The target is dihydroneopterin aldolase, a folate biosynthesis enzyme, from Pseudomonadota. The site is a mostly helical surface that mixes acidic side chains and glutamines with a few nonpolar residues.

Target sequence: MDKIFLHGMKAETLIGVYAWEREQKQTLLLDIDIGVPPQSAASDDIADTIHYADVCQAIRQSLGHQNFMLLEALAEHVAELVLQDFGALWVRVRVVKPGILEGVRETGVEIERSAL

Starting design, a 63-residue minibinder: DLVNEYKNQLRKILQRLLRRSEENPEAFEAVEEVRGILRSDKSAEELRALAAKYEAIAERIEQ

Structure prediction before any mutation:
């Protein structure tokens, strides 16, 4: 299984439980690792691979319409999107919400999921 | 497996629609419909018919 990735992707979404978080979007940083069959590289055919730009647009568009409270739920949603919409074999999603706790530089969640 | 083959066809169609969805409301609607289909428990025959339907929609939008 080969992996392709999008790291440092910014996405705007409603996230968190505080009243001000419900009223305005925040920028999250996402790292996405995607498991693909090795055969995609062997064919050298763009029709047989996952396009990074399409994954980015799909995640940004989806999160623009979501209002999750918990980073864990958001990460699960993104993982499901990559598996279902792009047919990935495996996915790792890391979500960072920088600077939200006093004395803590960043908080986040990282999950891994596989197709079946 | 025919179900997976037709779902892969729908995924390729979905990506074509996504590229047009920011500026075309019909493309945006079609994206949401195909996403629902991919999450459904449809037969290979149903998926084949749906892939043909959304292929035609994508071709029209791309013209």
């Amino acid at each position: 299984m080969d992996k392709i990735f999008l790291h440092g992707m910014k996405a705007e979404t409603l996230i968190g439980v505080y009243a001000w978080e419900r009223e305005q979007k925040q920028t999250l940083l996402l790292d996405i690792d995607i498991g693909v069959p090795p055969q995609s590289a062997a064919s050298d055919d763009i029709a047989d691979t996952i396009h990074y730009a399409d994954v980015c647009q799909a995640i940004r568009q989806s999160l623009g319409h979501q209002n999750f409270m918990l980073l864990e739920a958001l990460a699960e949603h993104v993982a499901e999107l990559v598996l279902q919409d792009f047919g990935a074999l495996w996915v790792r999603v890391r979500v960072v919400k920088p600077g939200i706790l006093e004395g803590v530089r960043e908080t986040g969640v990282e999950i891994e999921r596989s197709a079946l | 497996d025919l179900v997976n083959e037709y779902k892969n066809q729908l995924r390729k169609i979905l990506q074509r629609l996504l590229r047009r969805s920011e500026e075309n409301p019909e493309a945006f609607e079609a994206v949401e419909e195909v996403r629902g289909i991919l999450r459904s428990d449809k037969s290979a025959e149903e998926l084949r018919a749906l892939a043909a339907k959304y292929e035609a929609i994508a071709e029209r939008i791309e013209q």

All structures and binding effects described here are predicted by computation, and none has been measured in a laboratory.

On the binder's first helix, R11, L14 and Q15 meet the target stretch from Q84 to G87, while L18, R19 and S21 meet target D54, Q57, A58 and Q61. On its second helix, F28 rests against target Q61 and H65, and R35 and R39 pair with target D85. Each round mutates the best design so far and is compared with it.

Round 1 makes E32→Y and R35→E. Binder E32 only grazes target Q61, while R35 lies against target D85 in a salt bridge. The variant scores far below the starting design, and no reliable binding geometry emerges. Placing an acid beside D85 probably turns attraction into repulsion, although the tyrosine may share the blame.

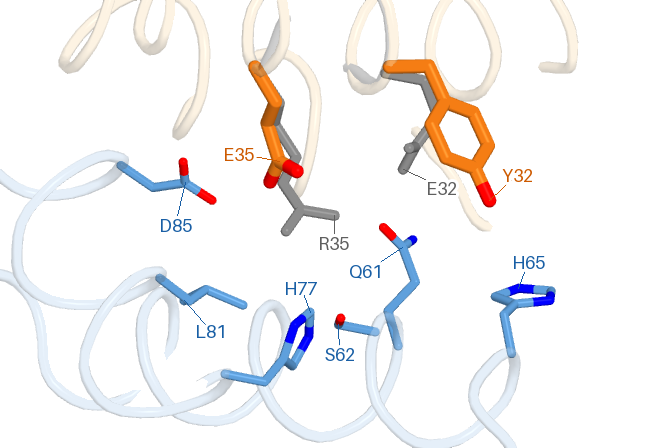
R35→E and E32→Y laid onto the earlier design's pose near target Q61, H65 and D85, with old side chains gray, new ones orange and target residues blue. Throughout, dashed lines are the polar contacts of just the one model drawn; the text counts only contacts that most of the models share.

Round 2 makes Q15→T, where the glutamine rests against target F86. Predicted affinity increases, and T15 is carried forward. The threonine sits against target D54. Elsewhere, binder R35 gains a hydrogen bond to the backbone of target A58, and binder S21 loses its bond to target Q61. The shorter side chain may let the helices settle differently on the site.

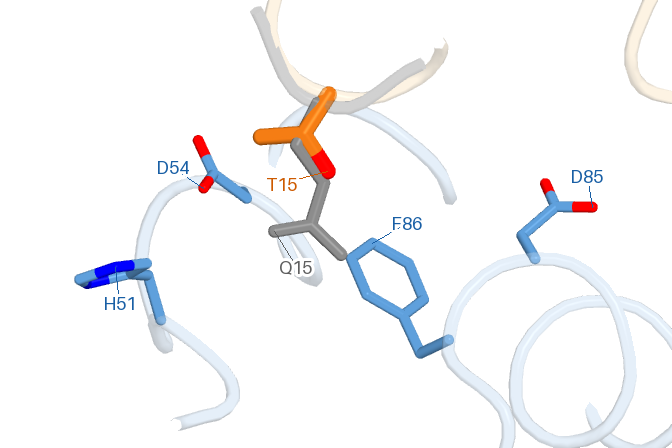
Q15→T with target H51, D54, D85 and F86.

Round 3 tries L38→F at a leucine that only brushes target Q84 and D85. The variant is a poorer predicted binder. The ring makes fuller contact with both residues, and binder S21 regains its bond to target Q61, but binder R39 no longer lies against Q84. The added bulk may displace a more useful neighbour.

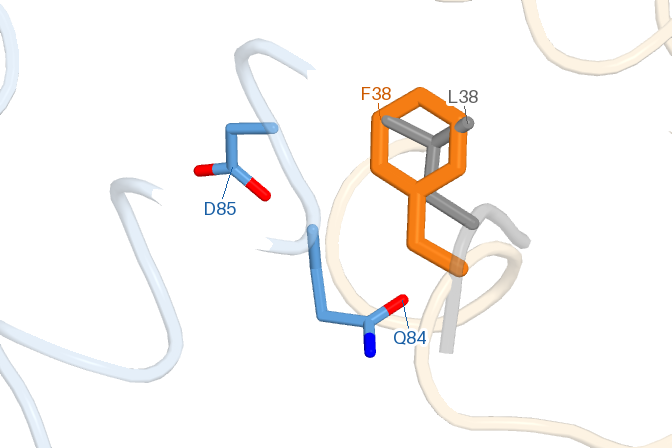
L38→F with target Q84 and D85.

Round 4 combines R19→Q and R39→Y. R19 forms a salt bridge with target D54, and R39 forms one with target D85 while leaning on Q84. Predicted affinity decreases sharply. Q19 hardly reaches target Q57, whereas Y39 contacts target E80 and Q84 and hydrogen-bonds to D85. These neutral contacts seem a poor exchange for charge pairs, though the cost cannot be divided between the mutations.

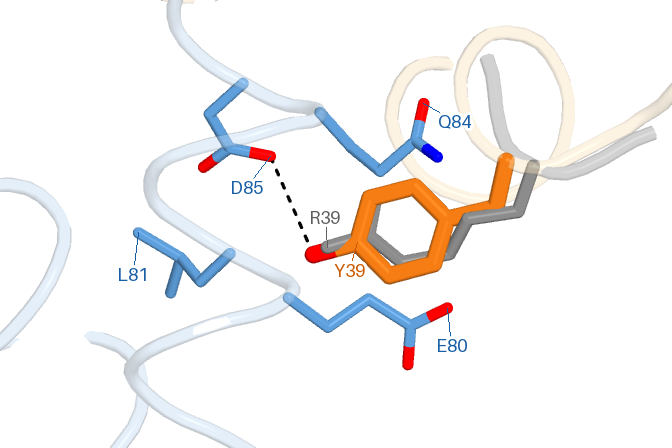
R39→Y with target E80, L81, Q84 and D85.

Round 5 makes L18→Q and E32→D. L18 lies against target A58 and Q61, with a backbone hydrogen bond to Q57, and E32 skims target Q61. The variant underperforms badly in silico. Q18 keeps the backbone bond and hydrogen-bonds to Q61, but the leucine's packing is gone. D32 has no lasting contact, and binder R35 loses hydrogen bonds to target A58 and Q61. Lost nonpolar contact at 18 is a plausible cause, as is aspartate's weaker tendency to form helices.

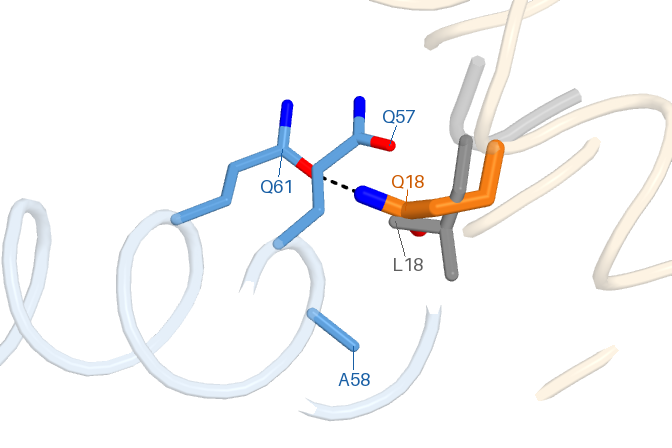
L18→Q with target Q57, A58 and Q61.

Round 6 tests R35→W. Here the arginine pairs with target D85 and hydrogen-bonds to target Q61 and the A58 backbone. The result is a much poorer predicted binder, with no dependable placement on the target. Tryptophan is rigid and uncharged, so it probably cannot serve this spread of polar partners.

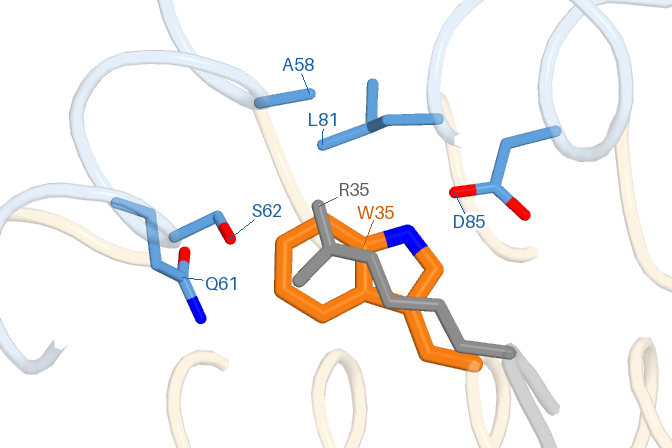
R35→W with target A58, Q61, L81 and D85.

Round 7 makes R19→F, replacing the salt-bridge partner of target D54. Predicted affinity drops steeply, and the binder's position becomes uncertain. A phenyl ring offers no charge to a carboxylate, and its bulk may add to the cost.

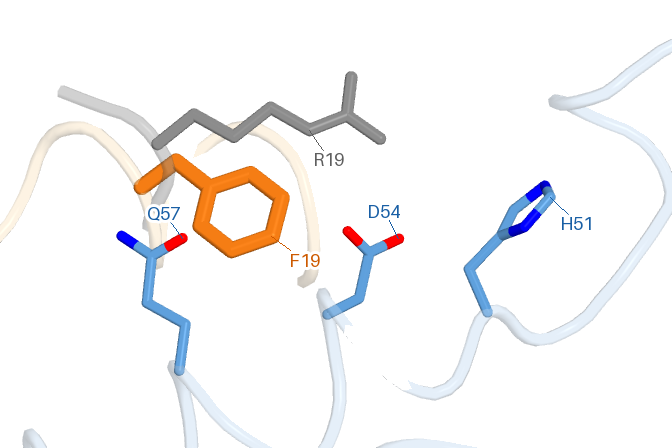
R19→F with target H51, D54 and Q57.

Round 8 makes L14→F, where the leucine rests against target D85. The variant outperforms the best design so far in silico, so F14 joins T15. The ring contacts both target D85 and F86. Binder L18 now also reaches target D54, and binder S21 bonds to target Q61 again, while binder R35 gives up its hydrogen bonds to target A58 and Q61. The broader nonpolar face probably suits the aromatic F86.

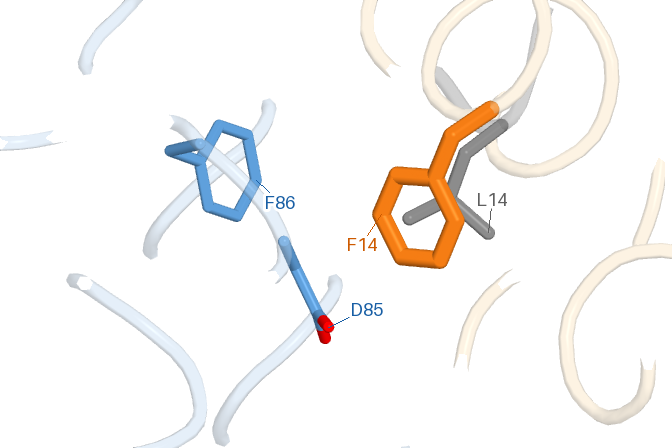
L14→F with target D85 and F86.

Round 9 pairs K12→Y with L18→H. K12 forms a salt bridge with target D48, and L18 lies across target D54, Q57 and A58. The variant scores far below the best design so far and has no trustworthy pose. The lost charge pair, the polar ring replacing leucine, or both could be responsible.

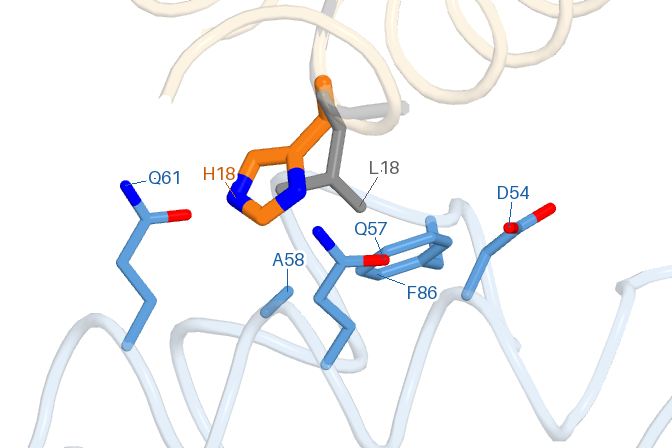
L18→H with target D54, Q57, A58 and Q61.

Round 10 makes T15→Y and R19→Q. T15 now sits against target D54 and F86, and R19 pairs with that same aspartate. Predicted affinity decreases greatly, and the complex cannot be modelled with confidence. Tyrosine may be too large for the threonine's space, while glutamine removes a charge beside D54. This round does not separate the two effects.

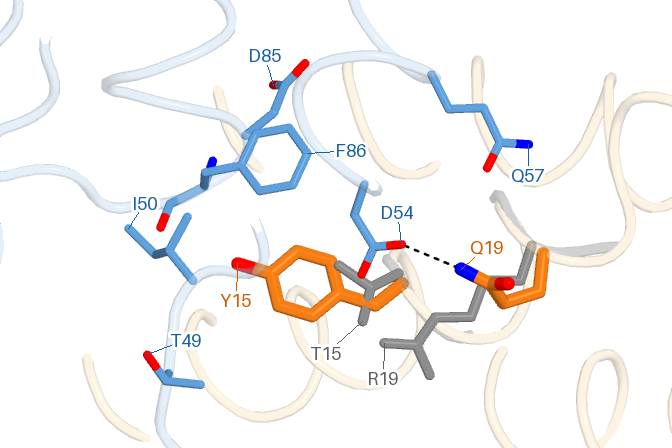
T15→Y and R19→Q with target D54, Q57 and F86.

Round 11 combines R11→Y and R35→N. R11 hydrogen-bonds to the backbone of target Q84 and runs along D85, F86 and G87, while R35 pairs with target D85. The variant is a far poorer predicted binder with no settled pose. Both replacements lack arginine's reach and charge, which probably loosens the modelled hold around D85.

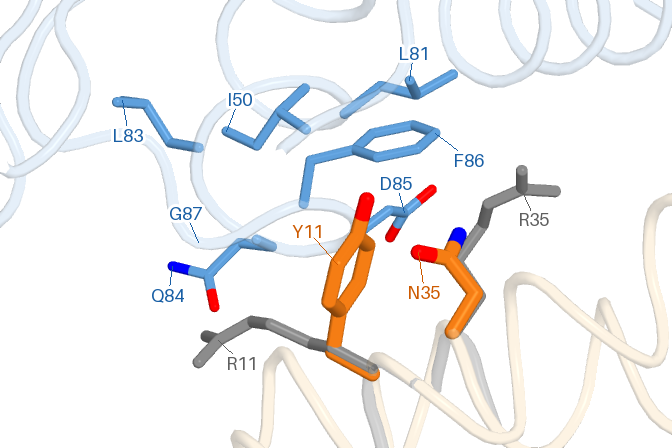
R11→Y and R35→N laid onto the earlier design's pose, with target Q84, D85, F86 and G87.

Round 12 tries F14→R at the ring that covers target D85 and F86. It underperforms by a wide margin in silico, leaving no reliable contacts to inspect. Despite the nearby acid, position 14 seems to need nonpolar packing, which leucine and phenylalanine both supply, more than a positive charge.

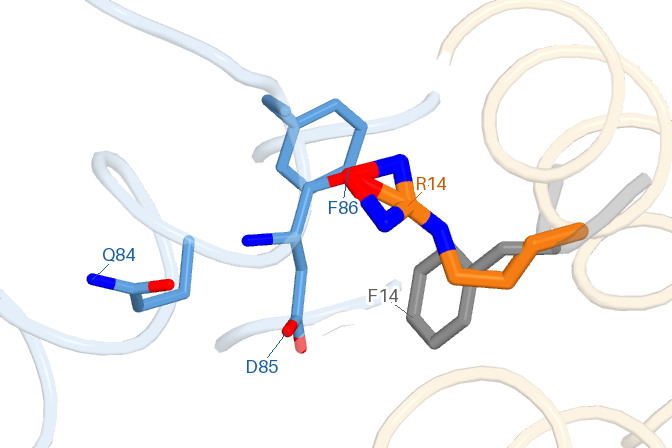
F14→R with target Q84, D85 and F86.

Round 13 makes R11→N and R39→M. R11 follows the target from Q84 to G87, and R39 contacts target Q84 and pairs with D85. Predicted affinity falls a long way, and no convincing pose is found. Asparagine may be too short to reach the Q84 backbone, and methionine cannot form a salt bridge, so either could contribute.

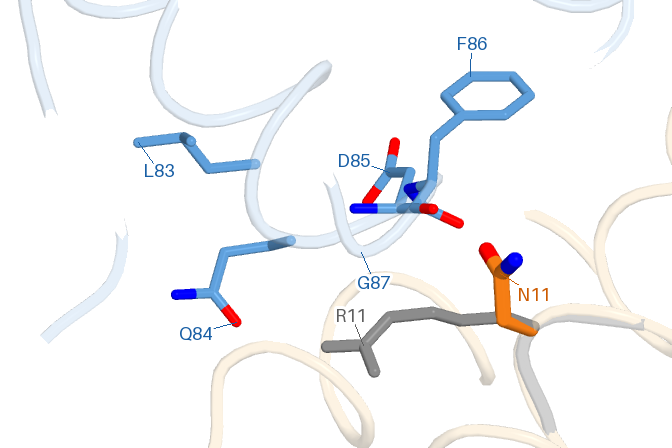
R11→N laid onto the earlier design's pose, with target Q84, D85, F86 and G87.

Round 14 makes F14→K and R35→V. Both original residues touch target D85, with F14 extending to target F86 and R35 supplying a salt bridge. The variant scores far below the best design so far, and its placement is unresolved. A new positive charge at 14 apparently cannot make up for losing both the ring and the arginine.

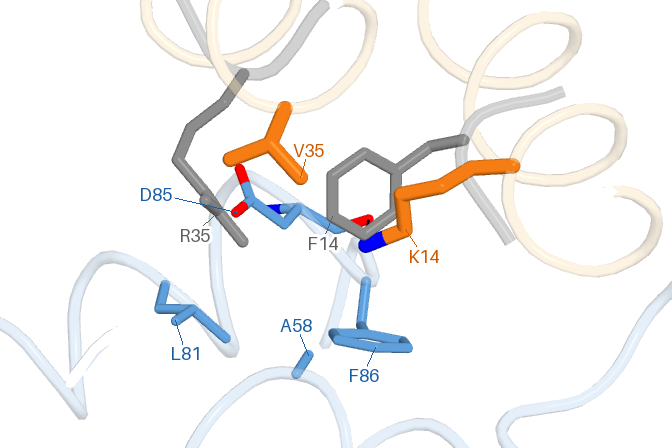
F14→K and R35→V with target A58, L81, D85 and F86.

Round 15 combines K12→Y and L18→Y. K12 is the partner of target D48, and L18 covers target D54, Q57 and A58. This is a much poorer predicted binder, without a credible pose. Tyrosine may crowd the leucine's site, but K12→Y is shared with round 9 and could account for both results.

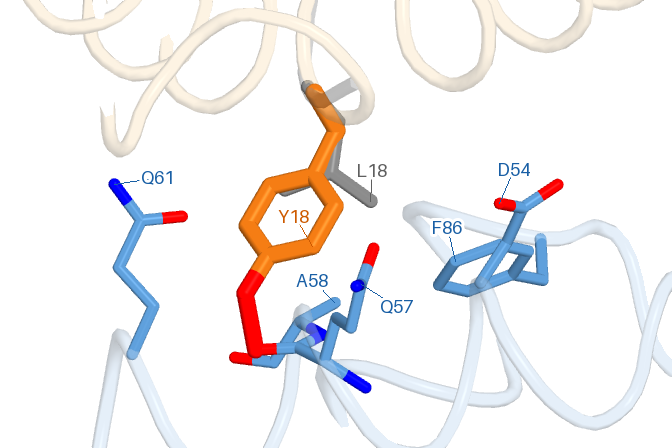
L18→Y with target D54, Q57, A58 and Q61.

Round 16 makes L18→P and L38→M. Besides its side-chain contacts, L18 has a backbone hydrogen bond to target Q57, while L38 lightly touches target Q84 and D85. Predicted affinity decreases sharply, and the binder has no well-defined position. Proline probably distorts the first helix within the interface, though an effect of the methionine cannot be excluded.

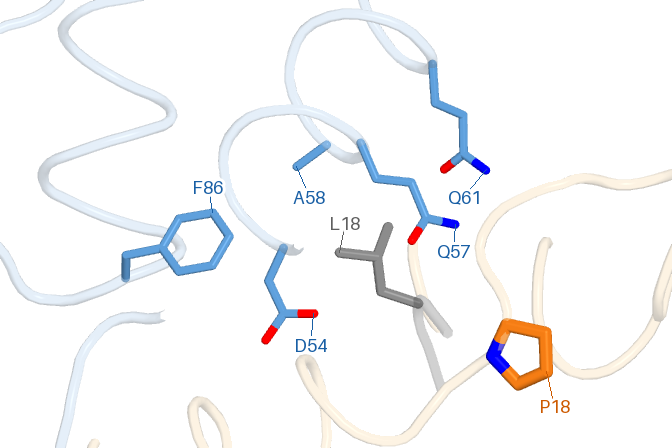
L18→P laid onto the earlier design's pose, with target D54, Q57, A58 and Q61.

Round 17 tests R11→Y alone, at the arginine that bonds to the target Q84 backbone and lies along D85 to G87. The variant heavily underperforms in silico and yields no reliable pose. This mutation is therefore damaging even without the R35→N of round 11. A stiff ring probably cannot follow the target's backbone as arginine does.

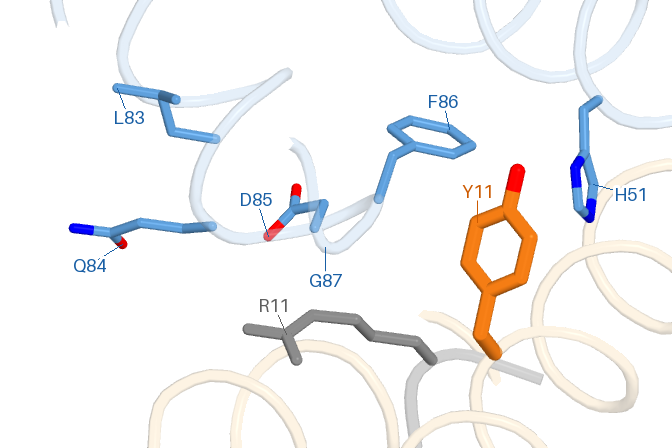
R11→Y with target Q84, D85, F86 and G87.

Round 18 makes E22→D and V31→K. E22 only grazes target Q57 and Q61, and V31 scarcely meets Q61. The variant scores above the best design so far, and both mutations are kept. D22 hydrogen-bonds to both glutamines, K31 bonds to Q61, and binder R39 gains a salt bridge with target E80. Glutamine amides both donate and accept hydrogen bonds, which may explain why an acid and a lysine suit this patch. Neither mutation can be credited alone.

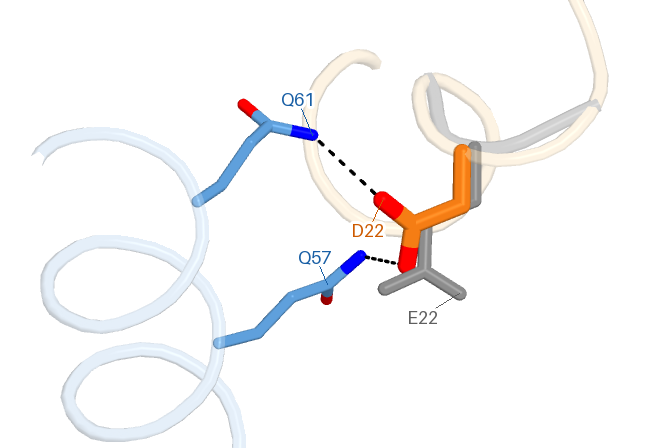
E22→D with target Q57 and Q61.

Round 19 makes R19→A at the arginine paired with target D54. Predicted affinity decreases, so R19 stays. The alanine makes only faint contact with target Q57, and the missing salt bridge is the likely cost. The decline is smaller than with phenylalanine, perhaps because alanine is small and favors helices, although the two are tested in different designs.

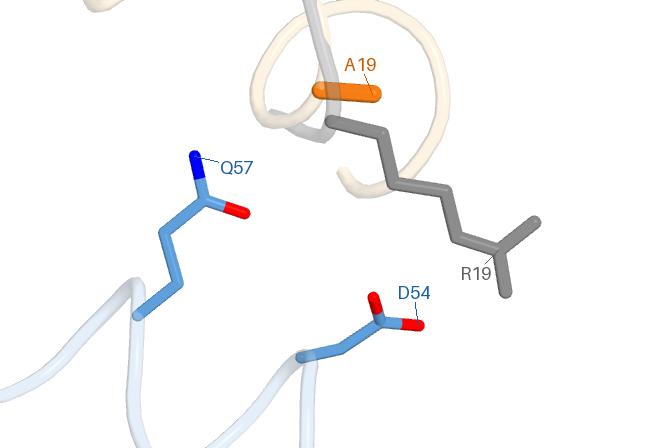
R19→A with target D54 and Q57.

The best design overall comes from round 18 and carries L14→F, Q15→T, E22→D and V31→K. It is a far better predicted binder than the starting design, and its interface is modelled with confidence.

Final sequence: DLVNEYKNQLRKIFTRLLRRSDENPEAFEAKEEVRGILRSDKSAEELRALAAKYEAIAERIEQ

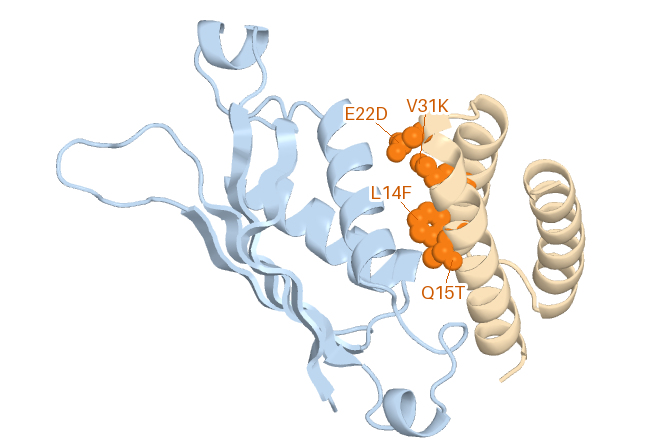
The whole final complex, with the target pale blue, the binder pale orange and the side chains that differ from the start as orange spheres.

Against this target, the predictions favor a nonpolar centre surrounded by long, positively charged side chains. The centre has an aromatic ring at binder position 14 against target D85 and F86, a compact threonine at 15 against target D54 and F86, and leucine at 18 across target D54, Q57 and A58. Around it, binder R11 bonds to the target Q84 backbone, R19 pairs with target D54, and R35 pairs with target D85. Single mutations support each of these arginines. The case for L18, for K12 with target D48, and for R39 with target E80 and D85 is less direct, since they are changed only alongside other positions. Near target Q57 and Q61, the predictions favor hydrogen-bonding side chains, with binder D22 and K31 together joining S21, while the untested F28 rests against target Q61 and H65.

The predictions disfavor replacing the interface arginines with neutral or acidic residues, putting a positive charge at 14, and enlarging 38 to phenylalanine. With less certainty, they also disfavor tyrosine at 15 and polar residues, aromatic rings or proline at 18.